A binder for this site on a sigma-70 family RNA polymerase sigma factor has to suit several kinds of chemistry at once. The surface mixes aromatic side chains, strands with exposed backbone, and charged groups, many of them acidic. Covering a polar group costs it its water, so the binder must supply partners for such groups while fitting against the greasy parts.

The target sequence: MEVTKEMLNSYRSNQQEIRELEYILKNRWKSENMISVDTILNYNKGYPVPEGVAGFDQEKYERLQHRDMKRKEQLEQECKAVEEFVDNISESRTRRIFQLYFLNGDTKPTQSKVARKVHMERSNISKKIDSYMKVSQKSQKSHV

The starting design, a 63-residue minibinder with two helices joined by a loop: MSDREEFIAFMRQHLRKLRRQYRRHRARARRGLVDPSTARRYDAKFRRAYRATLRFLRKLESQ

A model of the two together, with the target as the first chain:
Amino acid sequence: MEVTKEMLNSYRSNQQEIRELEYILKNRWKSENMISVDTILNYNKGYPVPEGVAGFDQEKYERLQHRDMKRKEQLEQECKAVEEFVDNISESRTRRIFQLYFLNGDTKPTQSKVARKVHMERSNISKKIDSYMKVSQKSQKSHV
Amino acid sequence: MSDREEFIAFMRQHLRKLRRQYRRHRARARRGLVDPSTARRYDAKFRRAYRATLRFLRKLESQ
Repeated sequence: MEVTKEMLNSYRSNQQEIRELEYILKNRWKSENMISVDTILNYNKGYPVPEGVAGFDQEKYERLQHRDMKRKEQLEQECKAVEEFVDNISESRTRRIFQLYFLNGDTKPTQSKVARKVHMERSNISKKIDSYMKVSQKSQKSHV
Repeated sequence: MSDREEFIAFMRQHLRKLRRQYRRHRARARRGLVDPSTARRYDAKFRRAYRATLRFLRKLESQ
């Protein structure tokens, strides 16, 4: 799987969506949305009174579980590819820049914060990211 | 109680509720309170709900 700058930028939101999907998959059966109600008529009073036949909608449950499991698996594959891409960066300062900027923490830091941590000028953070991505794209395409 | 055991208990309770409701419907039909074509439609609704619930419960129990 080719890792792009867009995939790197999506890593944190993908991790958050995975956590949300895990919660949904675990708790779906508790949702009132899984109950389907058919109407029948009760004639005990001598005239029709509506009464519900409420059943667990197994087909809907299984369909939504399958959809959400597939989505989660896709996101996990993308996140794993991003993690492996960053782990395989050979130059340690470049690897640390990618970890800090794209992977670490729940929120994206400013380039100034990353620059301070790796002892670089802020303007060079963007240049180093873009330079590495350009080199990486050529390497991924040059195999014979 | 584990989440799986709680889910199974929920489905068992729902199945018992469907059985009780079906028995009441059958009693009304035997008394002639429901015309035959309406009774057949209601039987189909109850059987569909019951079979779906039972099939799913057995799947849960086998996991």

All structures and outcomes here come from computational prediction, and none has been tested experimentally. Each trial mutates the working design, the best so far, and is compared with it.

The first trial is D43E+A52K, both in helix 2. The binder's Asp43 has no steady target contact, and its Ala52 only grazes the target's Gln58. The pair is predicted to be beneficial and joins the working design. Lys52 forms a salt bridge with the target's Glu59, while Glu43 stays unengaged. The new charge pair is the likelier cause, though neither mutation is tried alone.

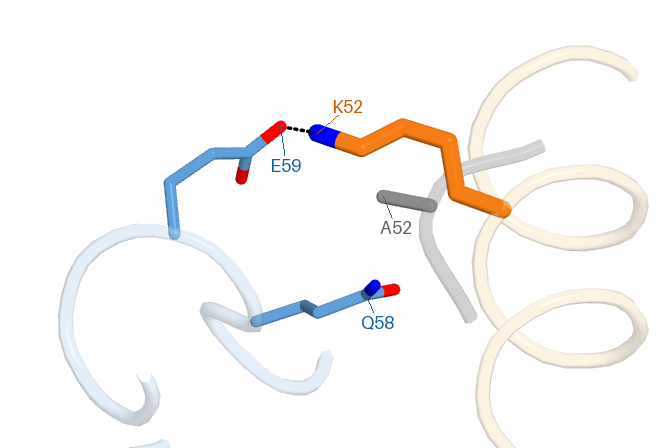
A52K beside the target's Gln58 and Glu59, with the old side chain gray, the new one orange and target residues blue. In every panel, a dashed line is a polar contact in that particular model; the description keeps to bonds found in a majority of the models.

Next comes H14I in helix 1, where the histidine rests on the target's Gly55 and hydrogen-bonds to the backbone of its Phe56. The change is predicted to be beneficial and is kept. Ile14 only brushes the target's Ile35 and Phe56. The backbone of binder Leu33 gains a hydrogen bond to target Asn44, while binder Asp35 and Tyr42 lose theirs. A nonpolar residue may suit these greasy neighbours, but the contacts do not clearly explain the gain.

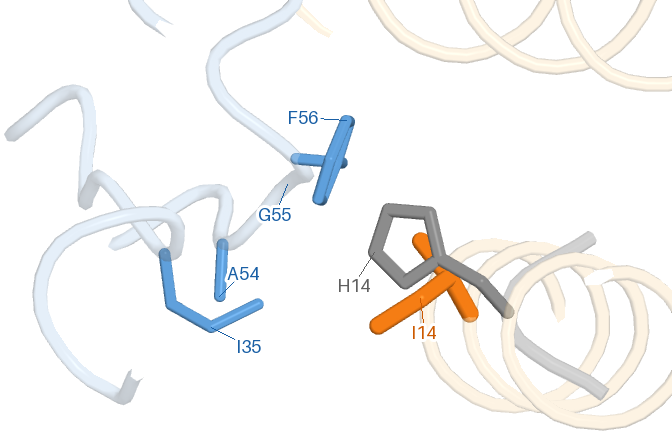
H14I with the target's Ile35, Ala54, Gly55 and Phe56.

K45R+K59A alters two lysines in helix 2. Lys45 lies against the target's Asp38 and Ile40 and pairs with the aspartate's charge, while Lys59 pairs with its Glu62. The result is predicted to be neutral, so the working design stands. Arg45 keeps the lysine's contacts and adds a hydrogen bond to the backbone of target Thr39, whereas Ala59 loses its partner. The effects may cancel, or both may be small.

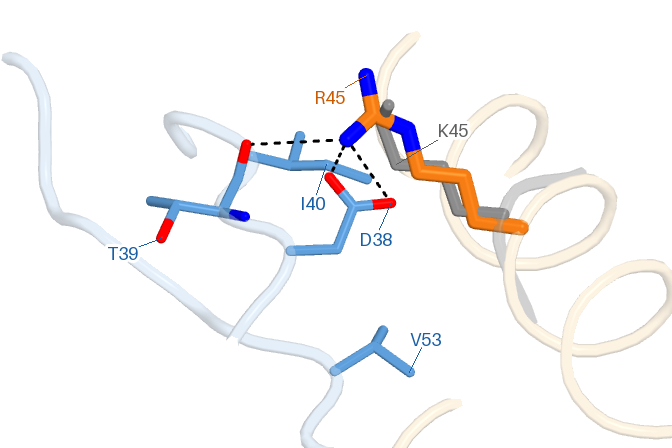
K45R with the target's Asp38, Thr39, Ile40 and Val53.

In E6T+M11L, both in helix 1, the old glutamate sits against the target's Trp29 and the methionine against its Phe56. This too is predicted to be neutral and is not adopted. Each replacement touches the same ring as before, suggesting some freedom in which side chain covers it.

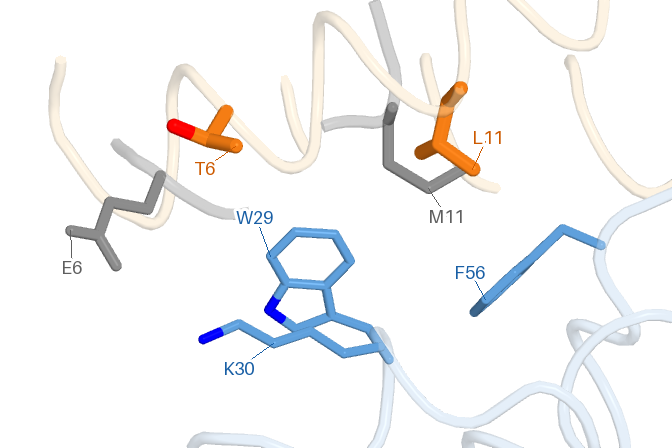
E6T and M11L with the target's Trp29, Lys30 and Phe56.

F7W+L33Y+K45H spans the binder. Phe7 in helix 1 nestles against the target's Trp29, Phe56 and Tyr61, Leu33 in the loop bonds through its backbone to target Asn44, and Lys45 pairs with target Asp38. The combination is predicted to be strongly deleterious, and no reliable binding mode emerges. Tryptophan may crowd the aromatic patch, and a mostly uncharged histidine is a poor partner for aspartate, but the causes cannot be separated.

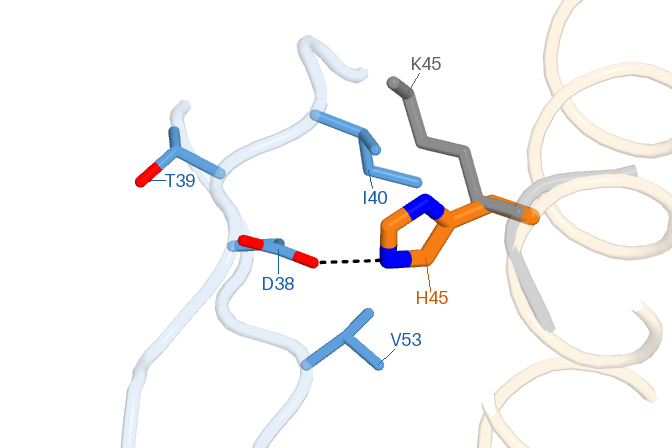
K45H with the target's Asp38, Thr39, Ile40 and Val53.

F7I+V34A replaces the same phenylalanine, along with a loop valine that lightly touches the target's Asn42 and Asn44. The predicted effect is again strongly deleterious, with the binder's placement uncertain. Branched isoleucine may fit the target's rings less well than a flat phenyl group, though the loop mutation could contribute.

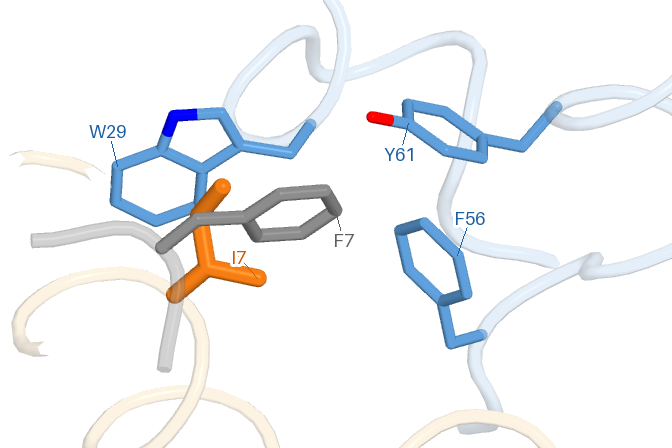
F7I with the target's Trp29, Phe56 and Tyr61.

E6D+F7L+Q21E stays within helix 1. Glu6 touches the target's Trp29, Phe7 its aromatic patch, and Gln21 skims its strand from Gly52 to Ala54. Together the mutations are predicted to be deleterious. Asp6 still meets Trp29, but Leu7 reaches Trp29 and Tyr61 without target Phe56, and Glu21 has no steady contact. Thinner packing and an extra negative charge near an acidic surface are both plausible costs.

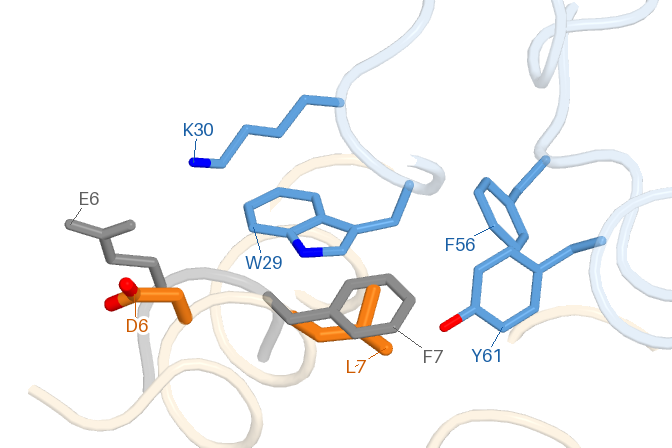
F7L and E6D with the target's Trp29, Lys30, Phe56 and Tyr61.

L33V+R41P+F56N changes the loop leucine bonded to target Asn44 and two residues of helix 2. Arg41 grazes the target's Ile40 and Leu41, and the binder's own Phe56 lies against the target's Phe56, Gln58 and Tyr61. The set is predicted to be strongly deleterious, leaving no dependable model of the complex. Proline tends to break helices and asparagine gives up aromatic packing, so either could be responsible.

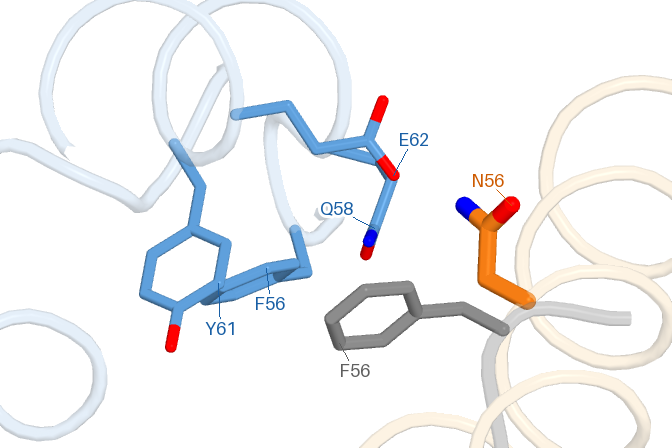
The binder's F56N with the target's Phe56, Gln58, Tyr61 and Glu62.

In F10Y+L33E+A49L, Phe10 of helix 1 starts out against the target's Trp29 and Phe56, Leu33 is bonded to its Asn44, and Ala49 of helix 2 just reaches its Val53. This combination is predicted to be strongly beneficial and becomes the working design. Tyr10 keeps Trp29 but leaves Phe56, and the Glu33 backbone bonds to both Asn42 and Asn44. Leu49 lightly lines the target strand from Val53 to Phe56, and binder Gln21 settles onto Ala54. A closer fit along strand and loop may explain the gain, but no single mutation can be credited.

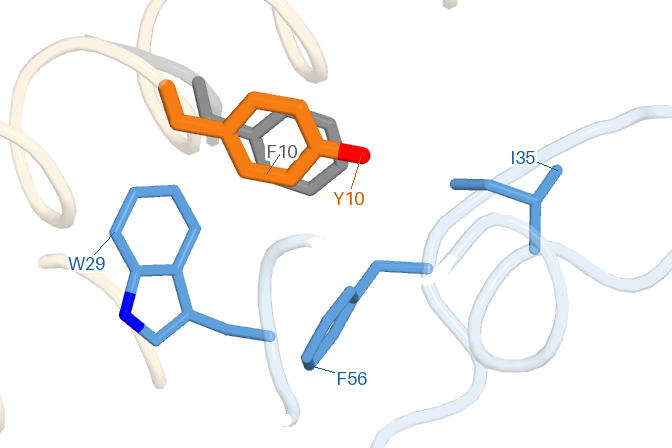
F10Y with the target's Trp29, Ile35 and Phe56.

D3T+T38L takes Asp3 in helix 1, which forms a salt bridge with the target's Lys26, and Thr38 in helix 2, which rests on its Ile40 and Asn42. The prediction is neutral, and the working design is unchanged. Both new residues keep their neighbours, although Thr3 cannot form the salt bridge. That charge pair seems dispensable, unless Leu38 compensates.

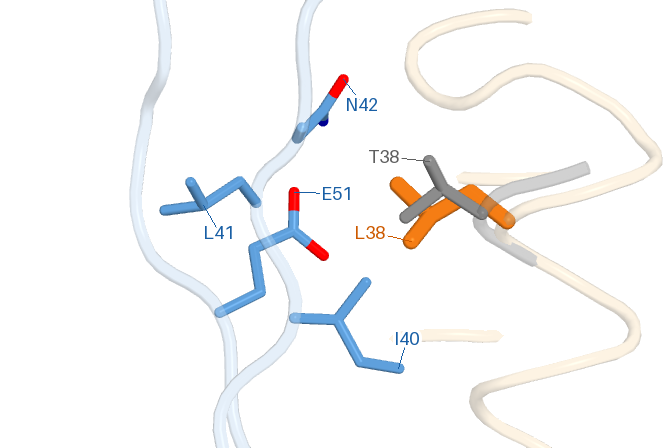
T38L with the target's Ile40, Leu41, Asn42 and Glu51.

E6K+Y10F+K45F swaps two residues touching the target's Trp29, and the lysine paired with its Asp38. It is predicted to be strongly deleterious. Lys6 stays on Trp29, Phe10 regains target Phe56, and Phe45 extends to target Val53 but has no charge to offer Asp38. Binder Gln21 and Gly32 also lose hydrogen bonds. The added packing apparently cannot offset the lost polar contacts.

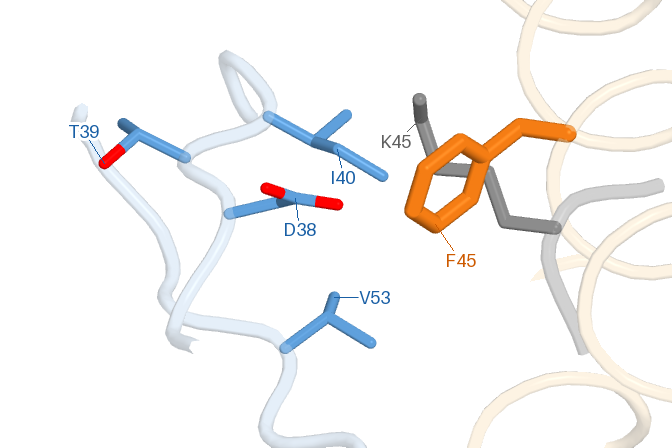
K45F with the target's Asp38, Thr39, Ile40 and Val53.

R28Q+F56A replaces the helix 1 arginine paired with the target's Glu51, and the helix 2 ring lying against its Phe56, Gln58 and Tyr61. Here the prediction is strongly deleterious, and the binder shifts. Gln28 bonds to target Asn44 instead, Ala56 no longer reaches Tyr61, and binder His25 loses its hydrogen bond to Glu51. Both original residues may help hold the binder in position.

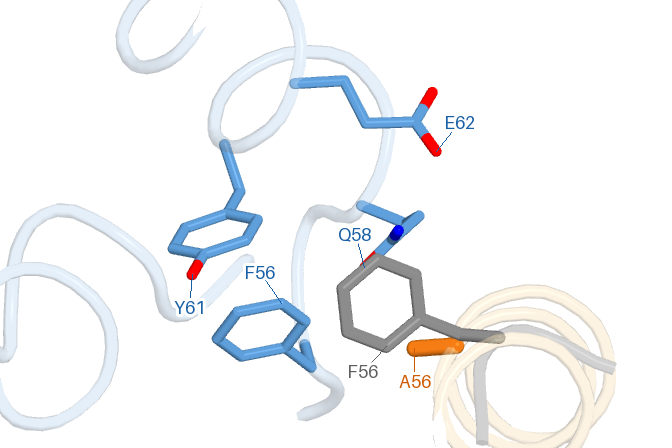
The binder's F56A with the target's Phe56, Gln58, Tyr61 and Glu62.

E33P changes only the loop residue whose backbone bonds to the target's Asn42 and Asn44. On its own it is predicted to be strongly deleterious. The binder moves, those bonds vanish, and Pro33 merely brushes target Gly46. Proline has no backbone NH and restricts the chain's shape, which probably prevents the loop from meeting the asparagines.

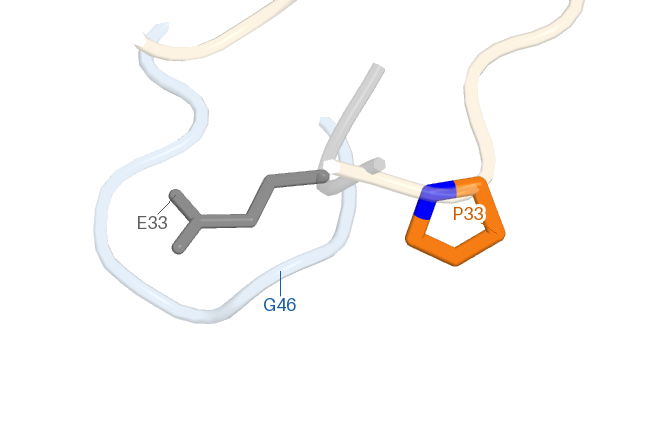
E33P with the target's Gly46, the old binder laid onto the new pose.

In M11F+I14N+K52R, Met11 covers the target's Phe56, Ile14 lightly touches that ring and Ile35, and Lys52 pairs with its Glu59. The trio is predicted to be strongly deleterious, and the binder finds no convincing placement. Arginine preserves the charge, so extra bulk at 11 or polarity at 14 seems the likelier problem, though neither is isolated.

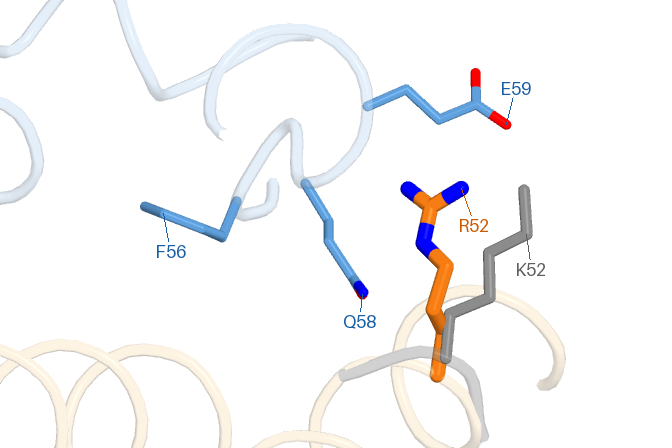
K52R with the target's Phe56, Gln58 and Glu59, the variant laid onto the earlier design's pose.

F7L+R28S revisits Phe7, now against the target's Trp29 and Tyr61, and Arg28, the partner of its Glu51. These mutations are predicted to be strongly deleterious. Leu7 touches the same rings, but Ser28 has no steady contact and the binder shifts. Both replacements of Arg28 accompany a shift, which points to its salt bridge, although leucine may share the blame.

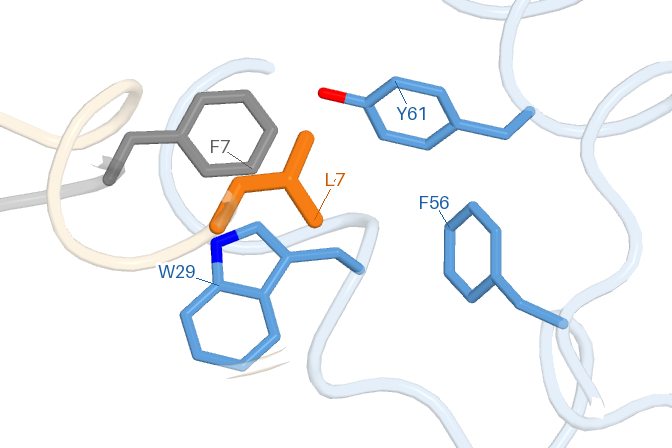
F7L with the target's Trp29, Phe56 and Tyr61.

F56D changes only the binder's ring against the target's Phe56, Gln58 and Tyr61. It is predicted to be strongly deleterious, with no trustworthy binding mode. Aspartate would put a negative charge near the target's Glu59 and Glu62, but uncharged asparagine and alanine also appear in poor variants, so lost ring packing is the likely common factor.

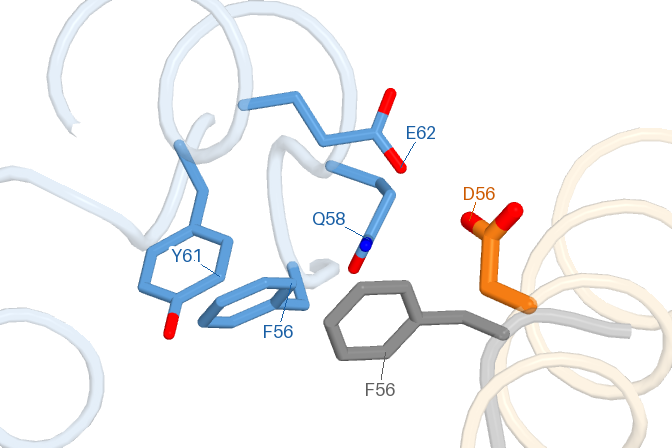
The binder's F56D with the target's Phe56, Gln58, Tyr61 and Glu62.

The best design overall carries F10Y+H14I+L33E+D43E+A49L+A52K. It is predicted to be far better than the start, with a confidently modelled interface.

Its sequence: MSDREEFIAYMRQILRKLRRQYRRHRARARRGEVDPSTARRYEAKFRRLYRKTLRFLRKLESQ

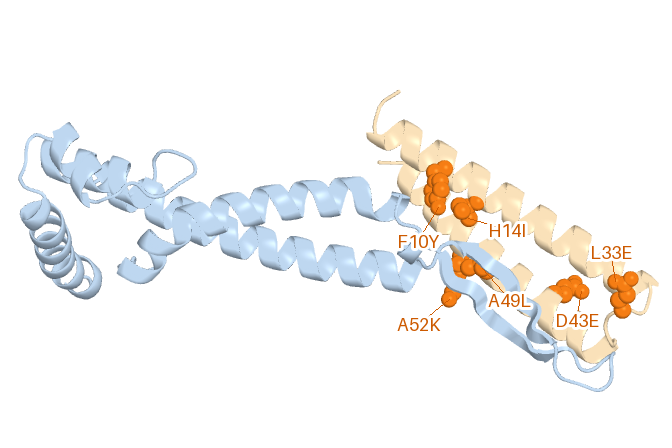
The whole final complex, with the target pale blue, the binder pale orange and side chains that differ from the start as orange spheres.

For this target, the predictions favor nonpolar cover over Trp29, Phe56 and Tyr61. Phenylalanine at binder position 56 has direct support, and every variant lacking Phe7 fares worse, though always with other mutations present. Isoleucine is preferred to histidine at 14, and Tyr10, Glu33 and Leu49 are favored as a set.

The target's acids appear to want positive partners: Arg28 for Glu51, lysine or arginine at 45 for Asp38, and Lys52 for Glu59. The outlying salt bridges from binder positions 3 and 59 look more expendable. The binder's loop should present its backbone to the target's Asn42 and Asn44. The predictions argue against proline at 33, small or polar residues at 56 and, less directly, losing the positive charge at 28 or 45.